The target is a DUF2764 family protein from Bacteroidota, or possibly one domain of it. Its site is mostly helical, with nonpolar patches set among charged side chains.

Target sequence: MSNLVYLMCSLPSLKFGQVPPITMDEFTEDAQSQLSAKHFKKLEPVDIYKSTDSEGKVSLKNIAVMLEEMKDDISELRSAKAQRRPPSLMRLPLSVVNANPLEREKLIMRWQWEELDTIVAGKTFTLTEVMVYKLRLQILDRLNSFDKERGSQVLASVVNPPKKEEE

Starting design, a 64-residue minibinder: MEKLIKTVKKVVKKFGWTEEDYYFFLFIIAELITDEKEADELAKMLEEDSDTLNDILELYEKRR

The two are predicted to dock like this:
């Protein structure tokens, strides 16, 4: 049996743009200790960058729609630029059109963060809320990874790997 | 590898982008390349054509 109330009440609040208040490993340990094996297996494949797992689970459906809508708008941005015409975005804010590369990435992630509010609405103390928490923590980790020292360290480890992949 | 890092920095400055954009590109390039051979090839492409950096961004965005 999963103890969803205890898990969610024990986890720190997440705010967009903050340094992550817990690591993904710490979250995963807490989730594994409080969730049933069945629920934890459903949580494991949840990823802000992957719209589908091999099974196409319903709990990922709203996230898959969000990711597809984002990809369609990004594709429109590239197409419009190549054709020297104004883009016609359906979901992403128009502010992404002329933003510098990192600012555009941050605007897209803020949009994702806000869409997760809609996905989790009315679903307090459910597995969906835990899934959304994981996705938001991934967003914070991603934003934090663009730190000047981190970027250089990551690239160096790929080019000169220490014999096994860790990062 | 130092060649790639220096070349990315020069190209980012050429486009008028920020130091934070430079570290962002280092991060996404690390996700795109797998070894030193690919890093050397990318550095050469960037030296020959600065627009390669825009191609890198396009590849990153397509993979999302």
């Amino acid at each position: 049996m999963s103890n969803l109330v205890y898990l969610m009440c024990s986890l720190p609040s997440l705010k967009f743009g903050q340094v992550p208040p817990i690591t993904m490993d710490e979250f995963t340990e807490d989730a594994q200790s409080q969730l049933s094996a069945k629920h934890f297996k459903k949580l494991e494949p949840v990823d802000i960058y992957k719209s589908t797992d091999s099974e196409g689970k319903v709990s990922l459906k709203n996230i898959a729609v969000m990711l597809e809508e984002m990809k369609d708008d990004i594709s429109e941005l590239r197409s419009a630029k190549a054709q020297r015409r104004p883009p016609s975005l359906m979901r992403l804010p128009l502010s992404v059109v002329n933003a510098n590369p990192l600012e555009r990435e941050k605007l897209i992630m803020r949009w994702q963060w806000e869409e997760l509010d809609t996905i989790v609405a009315g679903k307090t103390f459910t597995l969906t809320e835990v899934m959304v928490y994981k996705l938001r923590l991934q967003i914070l980790d991603r934003l934090n990874s663009f730190d000047k020292e981190r970027g250089s360290q990551v690239l160096a480890s790929v080019v000169n790997p220490p014999k096994k992949e860790e990062e | 590898m130092e060649k790639l890092i220096k070349t990315v920095k020069k190209v980012v400055k050429k486009f008028g982008w920020t130091e934070e954009d430079y570290y962002f590109f280092l991060f996404i390039i690390a996700e795109l390349i797998t070894d030193e051979k690919e890093a050397d090839e990318l550095a050469k492409m960037l030296e020959e054509d600065s627009d390669t950096l825009n191609d890198i961004l396009e590849l990153y965005e397509k993979r999302r």

Binder helix 2 lies across the target's P101, L102, F146, V154 and L155, while helix 4 and the tail meet a more polar surface around its R78, R104, E105 and R142. All structures here are computed, and every verdict on binding is a prediction from the modeled interface, not a measurement.

Trial 1 makes E20L and D21L in the starting design, giving a far poorer predicted binder. Early in helix 2, the binder's E20 grazes target L102, and its D21 hydrogen-bonds to that residue's backbone. A leucine side chain cannot make this bond, a plausible cost, but the variant has no reliable pose in which to check.

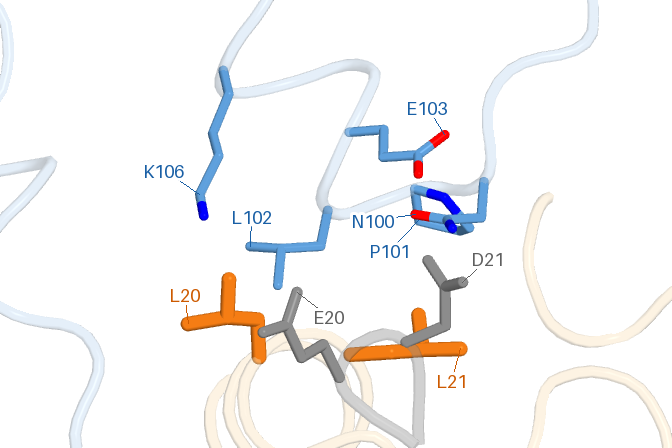
Binder substitutions D21L and E20L near target N100, P101 and L102, with old side chains gray, new ones orange and target residues blue. Each close-up shows one of several predicted models, with close polar atoms joined by dashes; the text follows the consensus of the predictions, so the two can differ.

Trial 2 pairs E20I with R64F and is expected to reduce affinity sharply. The binder's terminal R64 rests against target Y49 and M70 and forms a salt bridge with E105. Both substitutions trade a charge for nonpolar bulk, but the complex cannot be modeled with confidence, so the cause stays open.

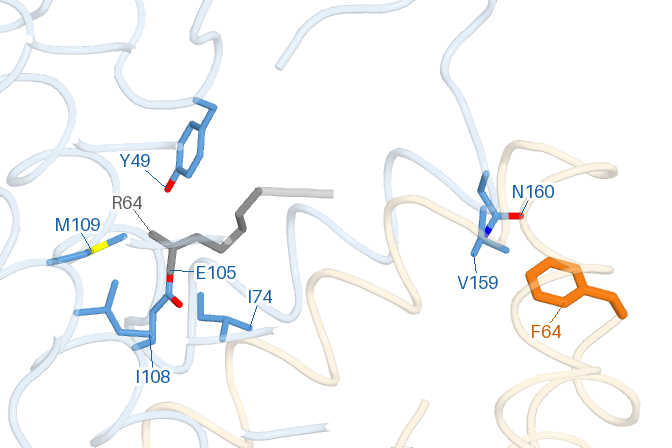
R64F, with the variant laid onto the earlier design's pose, near target Y49, I74 and E105.

With F24Y and R64I, trial 3 leaves predicted affinity about the same. In helix 2, Y24 keeps the phenylalanine's contacts with target P101, L102, E105 and F146 and adds a hydrogen bond to E105. Binder I64 retains only target Y49, and binder Y60 lets go of E105. Gains and losses may cancel, and the starting design remains the current lead.

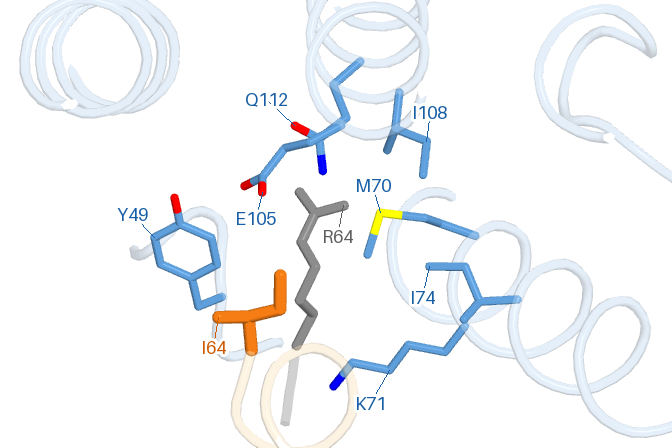
R64I among target Y49, M70, K71 and E105.

Trial 4, D21Y with K62Q, is a much poorer predicted binder. Glutamine removes a helix 4 positive charge that sits close to target R78, which should ease repulsion. Tyrosine, however, puts a large ring where the small aspartate bonds to the backbone of target L102. That may be the greater cost, though no dependable pose emerges.

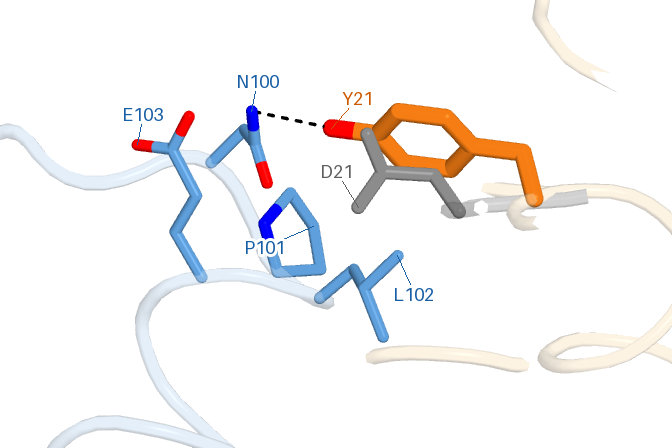
D21Y beside target N100, P101, L102 and E103.

Trial 5 introduces F24R and T34M, and affinity is expected to fall steeply. Binder F24 nestles among target P101, L102, E105 and F146, whereas the loop residue T34 only skims target V158. The variant's placement is uncertain, but putting a charge in the ring's largely nonpolar seat seems the likelier problem.

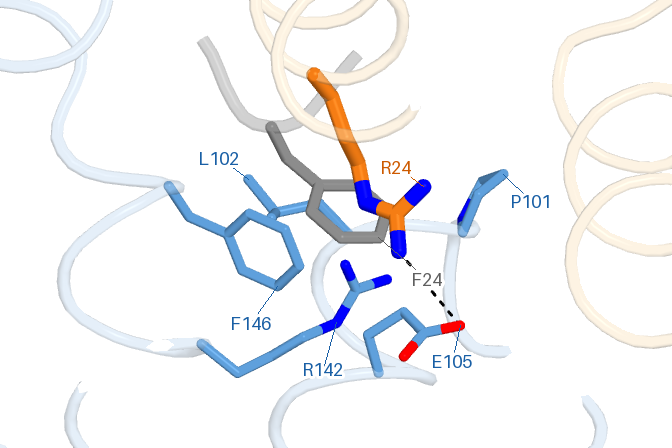
F24R among target P101, L102, E105 and F146.

In trial 6, E19Q and A30V make a far poorer predicted binder. Both lie in helix 2, where E19 hardly reaches target K148 and A30 sits against target V154 and L155. A branched valine may crowd a space that suits alanine, although there is no trustworthy pose to show it.

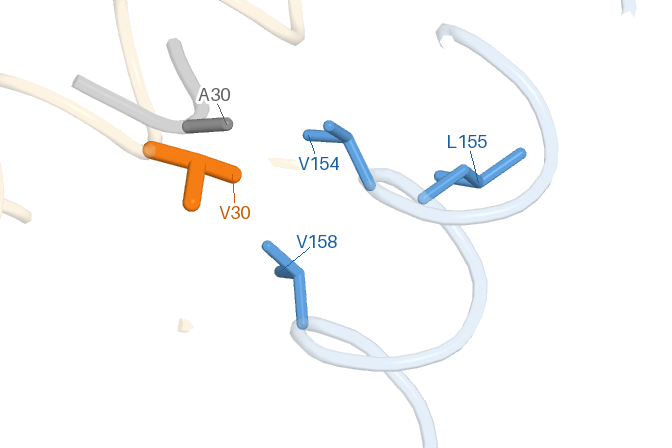
A30V next to target V154, L155 and V158.

Trial 7 combines M1W and D21K, which are expected to reduce affinity greatly. Binder M1 touches target V159, and tryptophan needs more room there. Lysine cannot accept a hydrogen bond from the backbone of target L102 as aspartate can. Every D21 replacement so far leaves the binder without a convincing pose, suggesting that this bond matters, though each comes with another substitution.

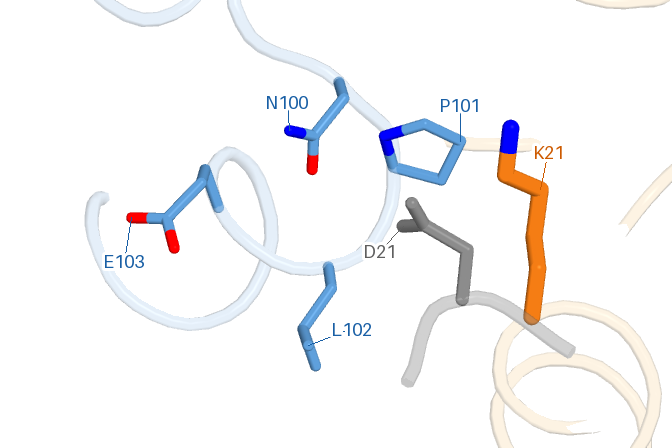
D21K near target N100, P101 and L102.

E19A and F25Y, in trial 8, yield a much poorer predicted binder. In helix 2, E19 is marginal to the interface, while F25 leans on target P101. The added hydroxyl might be hard to accommodate in nonpolar surroundings, but the modeled complex is too uncertain to tell.

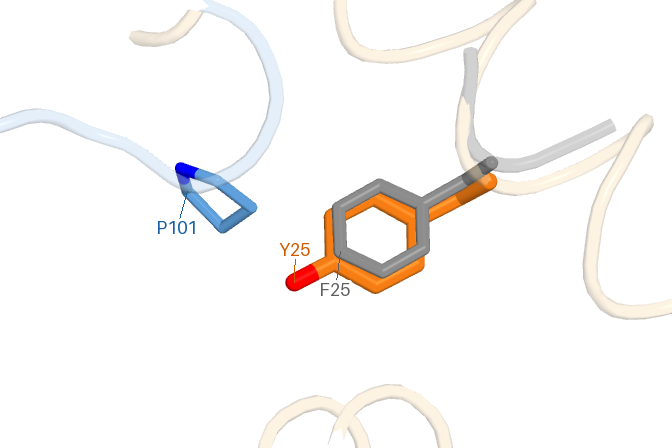
F25Y beside target P101.

Trial 9 makes F27V and T34S and is expected to enhance affinity greatly. In helix 2, F27 spans target R142, S145 and F146, while V27 touches only F146. Binder S34 skims target V158 much as threonine does. Elsewhere, binder Y23 gains contact with target D147, while binder Y60 and E61 stop packing against target R142 and I74, respectively. The smaller valine may let the helix settle more comfortably, but neither substitution is tested alone. Both are carried forward in the current lead.

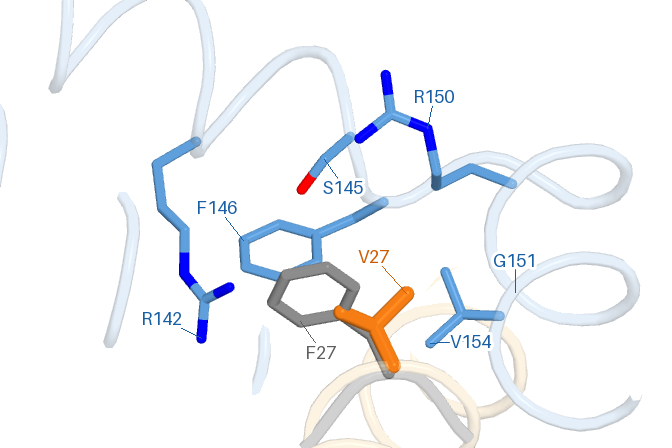
F27V among target R142, S145, F146 and V154.

Trial 10 adds K6E and E31D to that design, producing a poorer predicted binder. Position 6, in binder helix 1, has no lasting target contact before or after. In helix 2, D31 keeps the salt bridge with target R142, though the shorter side chain may make it with less favorable geometry.

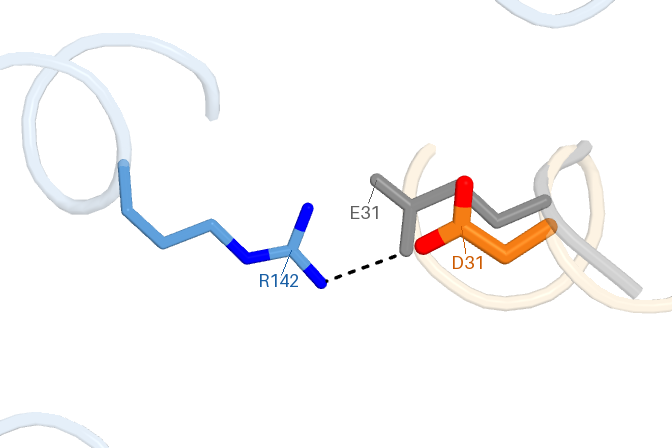
E31D facing target R142.

Trial 11, K6M with E31D, is expected to reduce affinity. Binder M6 also stays clear of the target, and the bridge to target R142 persists, but binder I33 loses contact with target V158. Similar results with such different residues at position 6 point toward the shared E31D, without proving it responsible.

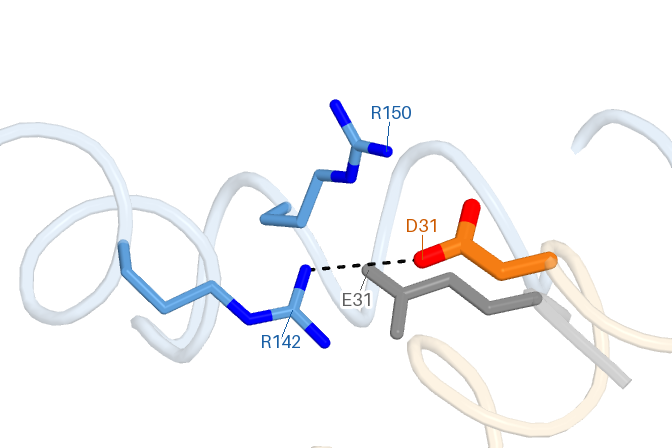
E31D with target R142 and R150.

Trial 12 brings in E20G and E61D and gives a better predicted binder. Binder G20 grazes target L102, as the glutamate does. In helix 4, D61 preserves the salt bridge with target R104 and restores the contact with target I74 lost in trial 9. The shorter acid may fit more snugly, or shedding the side chain at position 20 may help. The two cannot be separated, and both join the current lead.

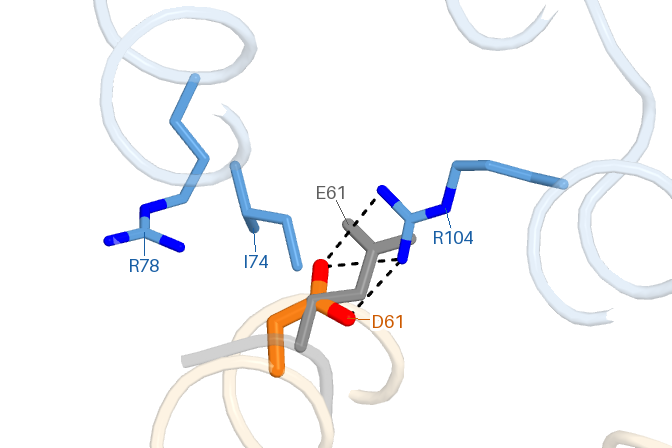
E61D near target I74, R78 and R104.

In trial 13, Y23E and R64E are expected to reduce affinity substantially. In helix 2, E23 keeps the contact with target K148 and adds hydrogen bonds to the backbone of target E149 and G151. At the tail, E64 forms a salt bridge with target K71 but gives up Y49, M70 and E105, and binder Y60 loses a hydrogen bond to target Y49. Reversing the charge near target E105 may displace the tail, although losing the ring at binder position 23 could also contribute.

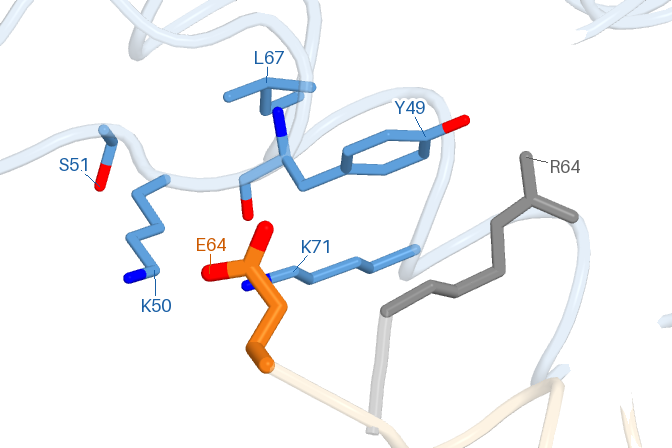
R64E, with the old binder laid onto the new pose, near target Y49, L67 and K71.

Trial 14 tests I5E and E58D, with essentially no change in predicted affinity. Binder E5, in helix 1, still lies against target L155, perhaps using its methylene groups in place of isoleucine. Binder D58 keeps an acid against target R78. Neither substitution is retained.

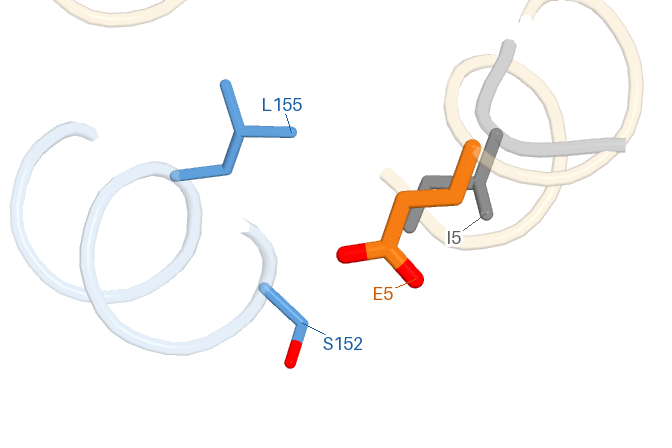
I5E beside target S152 and L155.

W17Y and T18S make trial 15 a comparable predicted binder. In the loop before helix 2, Y17 covers target N100 and P101 but lacks the tryptophan's hydrogen bond to N100, and S18 loses a faint contact with that residue. The backbone hydrogen bond between binder R64 and target K71 also disappears. Aromatic cover may matter more than these bonds. The current lead stands.

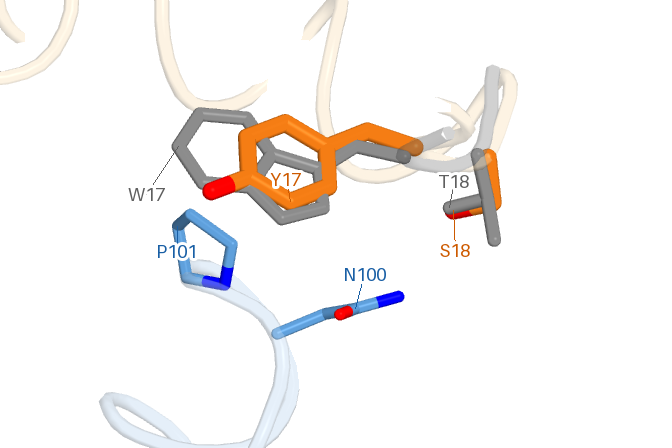
W17Y and T18S near target N100 and P101.

Trial 16 makes M1D and E31Y, and a large drop in affinity is expected. Binder D1 only brushes target V159 and N160, where methionine rests on V159. Binder Y31 loses the salt bridge with target R142 and finds no stable replacement, while binder R64 slips off target M70. Losing either the charge pair or the nonpolar contacts could account for the drop.

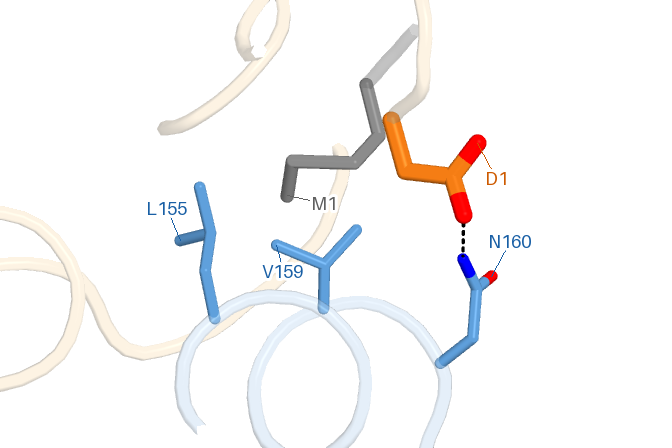
M1D near target L155, V159 and N160.

Trial 17, V11S with E36K, leaves expected affinity roughly unchanged. Position 11 in helix 1 stays away from the target. In helix 3, K36 lies more fully against target V159 than glutamate does, and binder M1 picks up target A156. These peripheral gains appear to add little, and the substitutions are not kept.

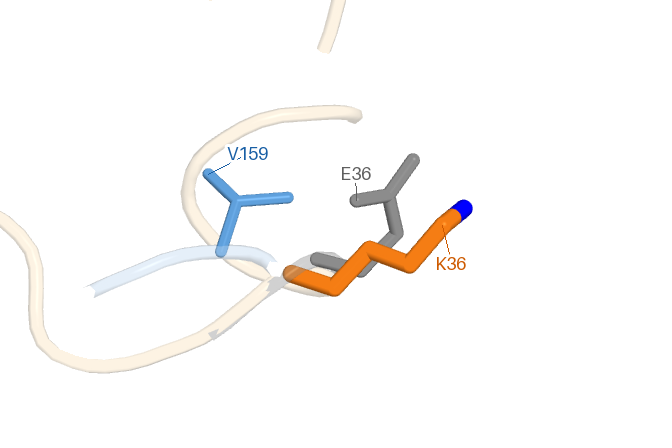
E36K beside target V159.

Trial 18 combines I33E and E36V and is a far poorer predicted binder. The binder's loop residue I33 lightly touches target L155, V158 and V159, and its E36 brushes V159, but neither replacement holds a contact. Binder M1, E2 and I5 now meet target V158, while M1 leaves target V159 and A30 leaves target L155. A charge beside this nonpolar patch may shift how the binder sits, though E36V could share the responsibility.

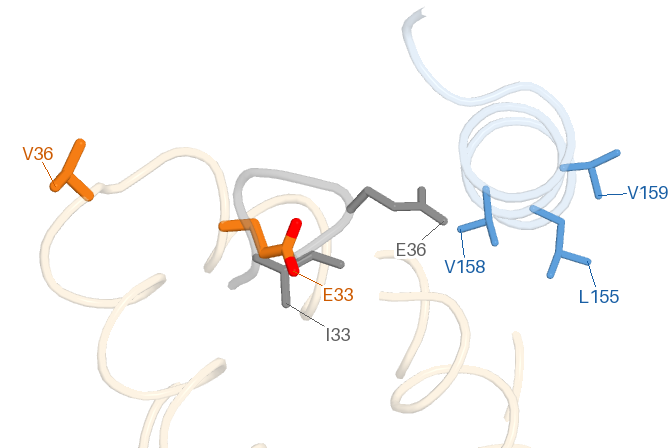
I33E and E36V near target L155, V158 and V159.

The best design overall comes from trial 12. It carries E20G, F27V, T34S and E61D and is a far better predicted binder than the start, with a confidently modeled interface.

Final sequence: MEKLIKTVKKVVKKFGWTEGDYYFFLVIIAELISDEKEADELAKMLEEDSDTLNDILELYDKRR

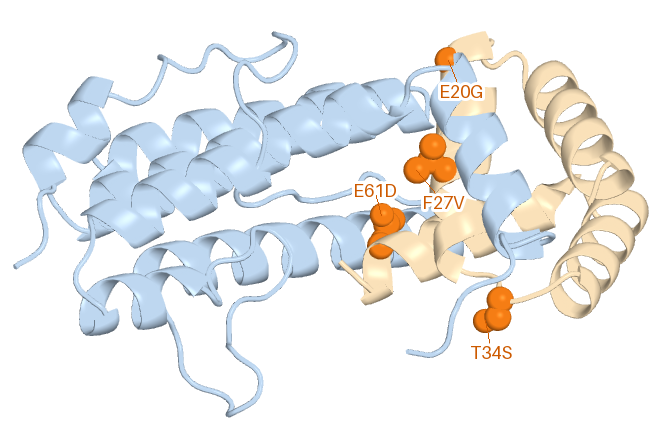
The whole final complex, with the target pale blue, the binder pale orange and side chains that differ from the start as orange spheres.

The predictions favor a nonpolar face on binder helix 2 with carefully sized side chains: rings at F24 and F25 against target P101, and compact V27 and A30 against target F146, V154 and L155. Polar anchors flank this face, with binder D21 bonding to target N100 and the L102 backbone, and binder E31, apparently better than aspartate, reaching target R142. In helix 4 and the tail, the favored design has Y60 hydrogen-bonding to target Y49, E105 and R142, a short acid at 61 for target R104, and R64 pairing with target E105. Small residues at binder positions 20 and 34 accompany the gains, while positions 5, 11, 17, 18 and 58 tolerate the substitutions tried.

Because the substitutions all come in pairs, the cautions are inferences. The predictions argue against replacing binder D21 or E31, adding bulk at 30 or a hydroxyl at 25, placing a large nonpolar residue at 20, burying a charge at 24, or putting an acid at 33 or 64.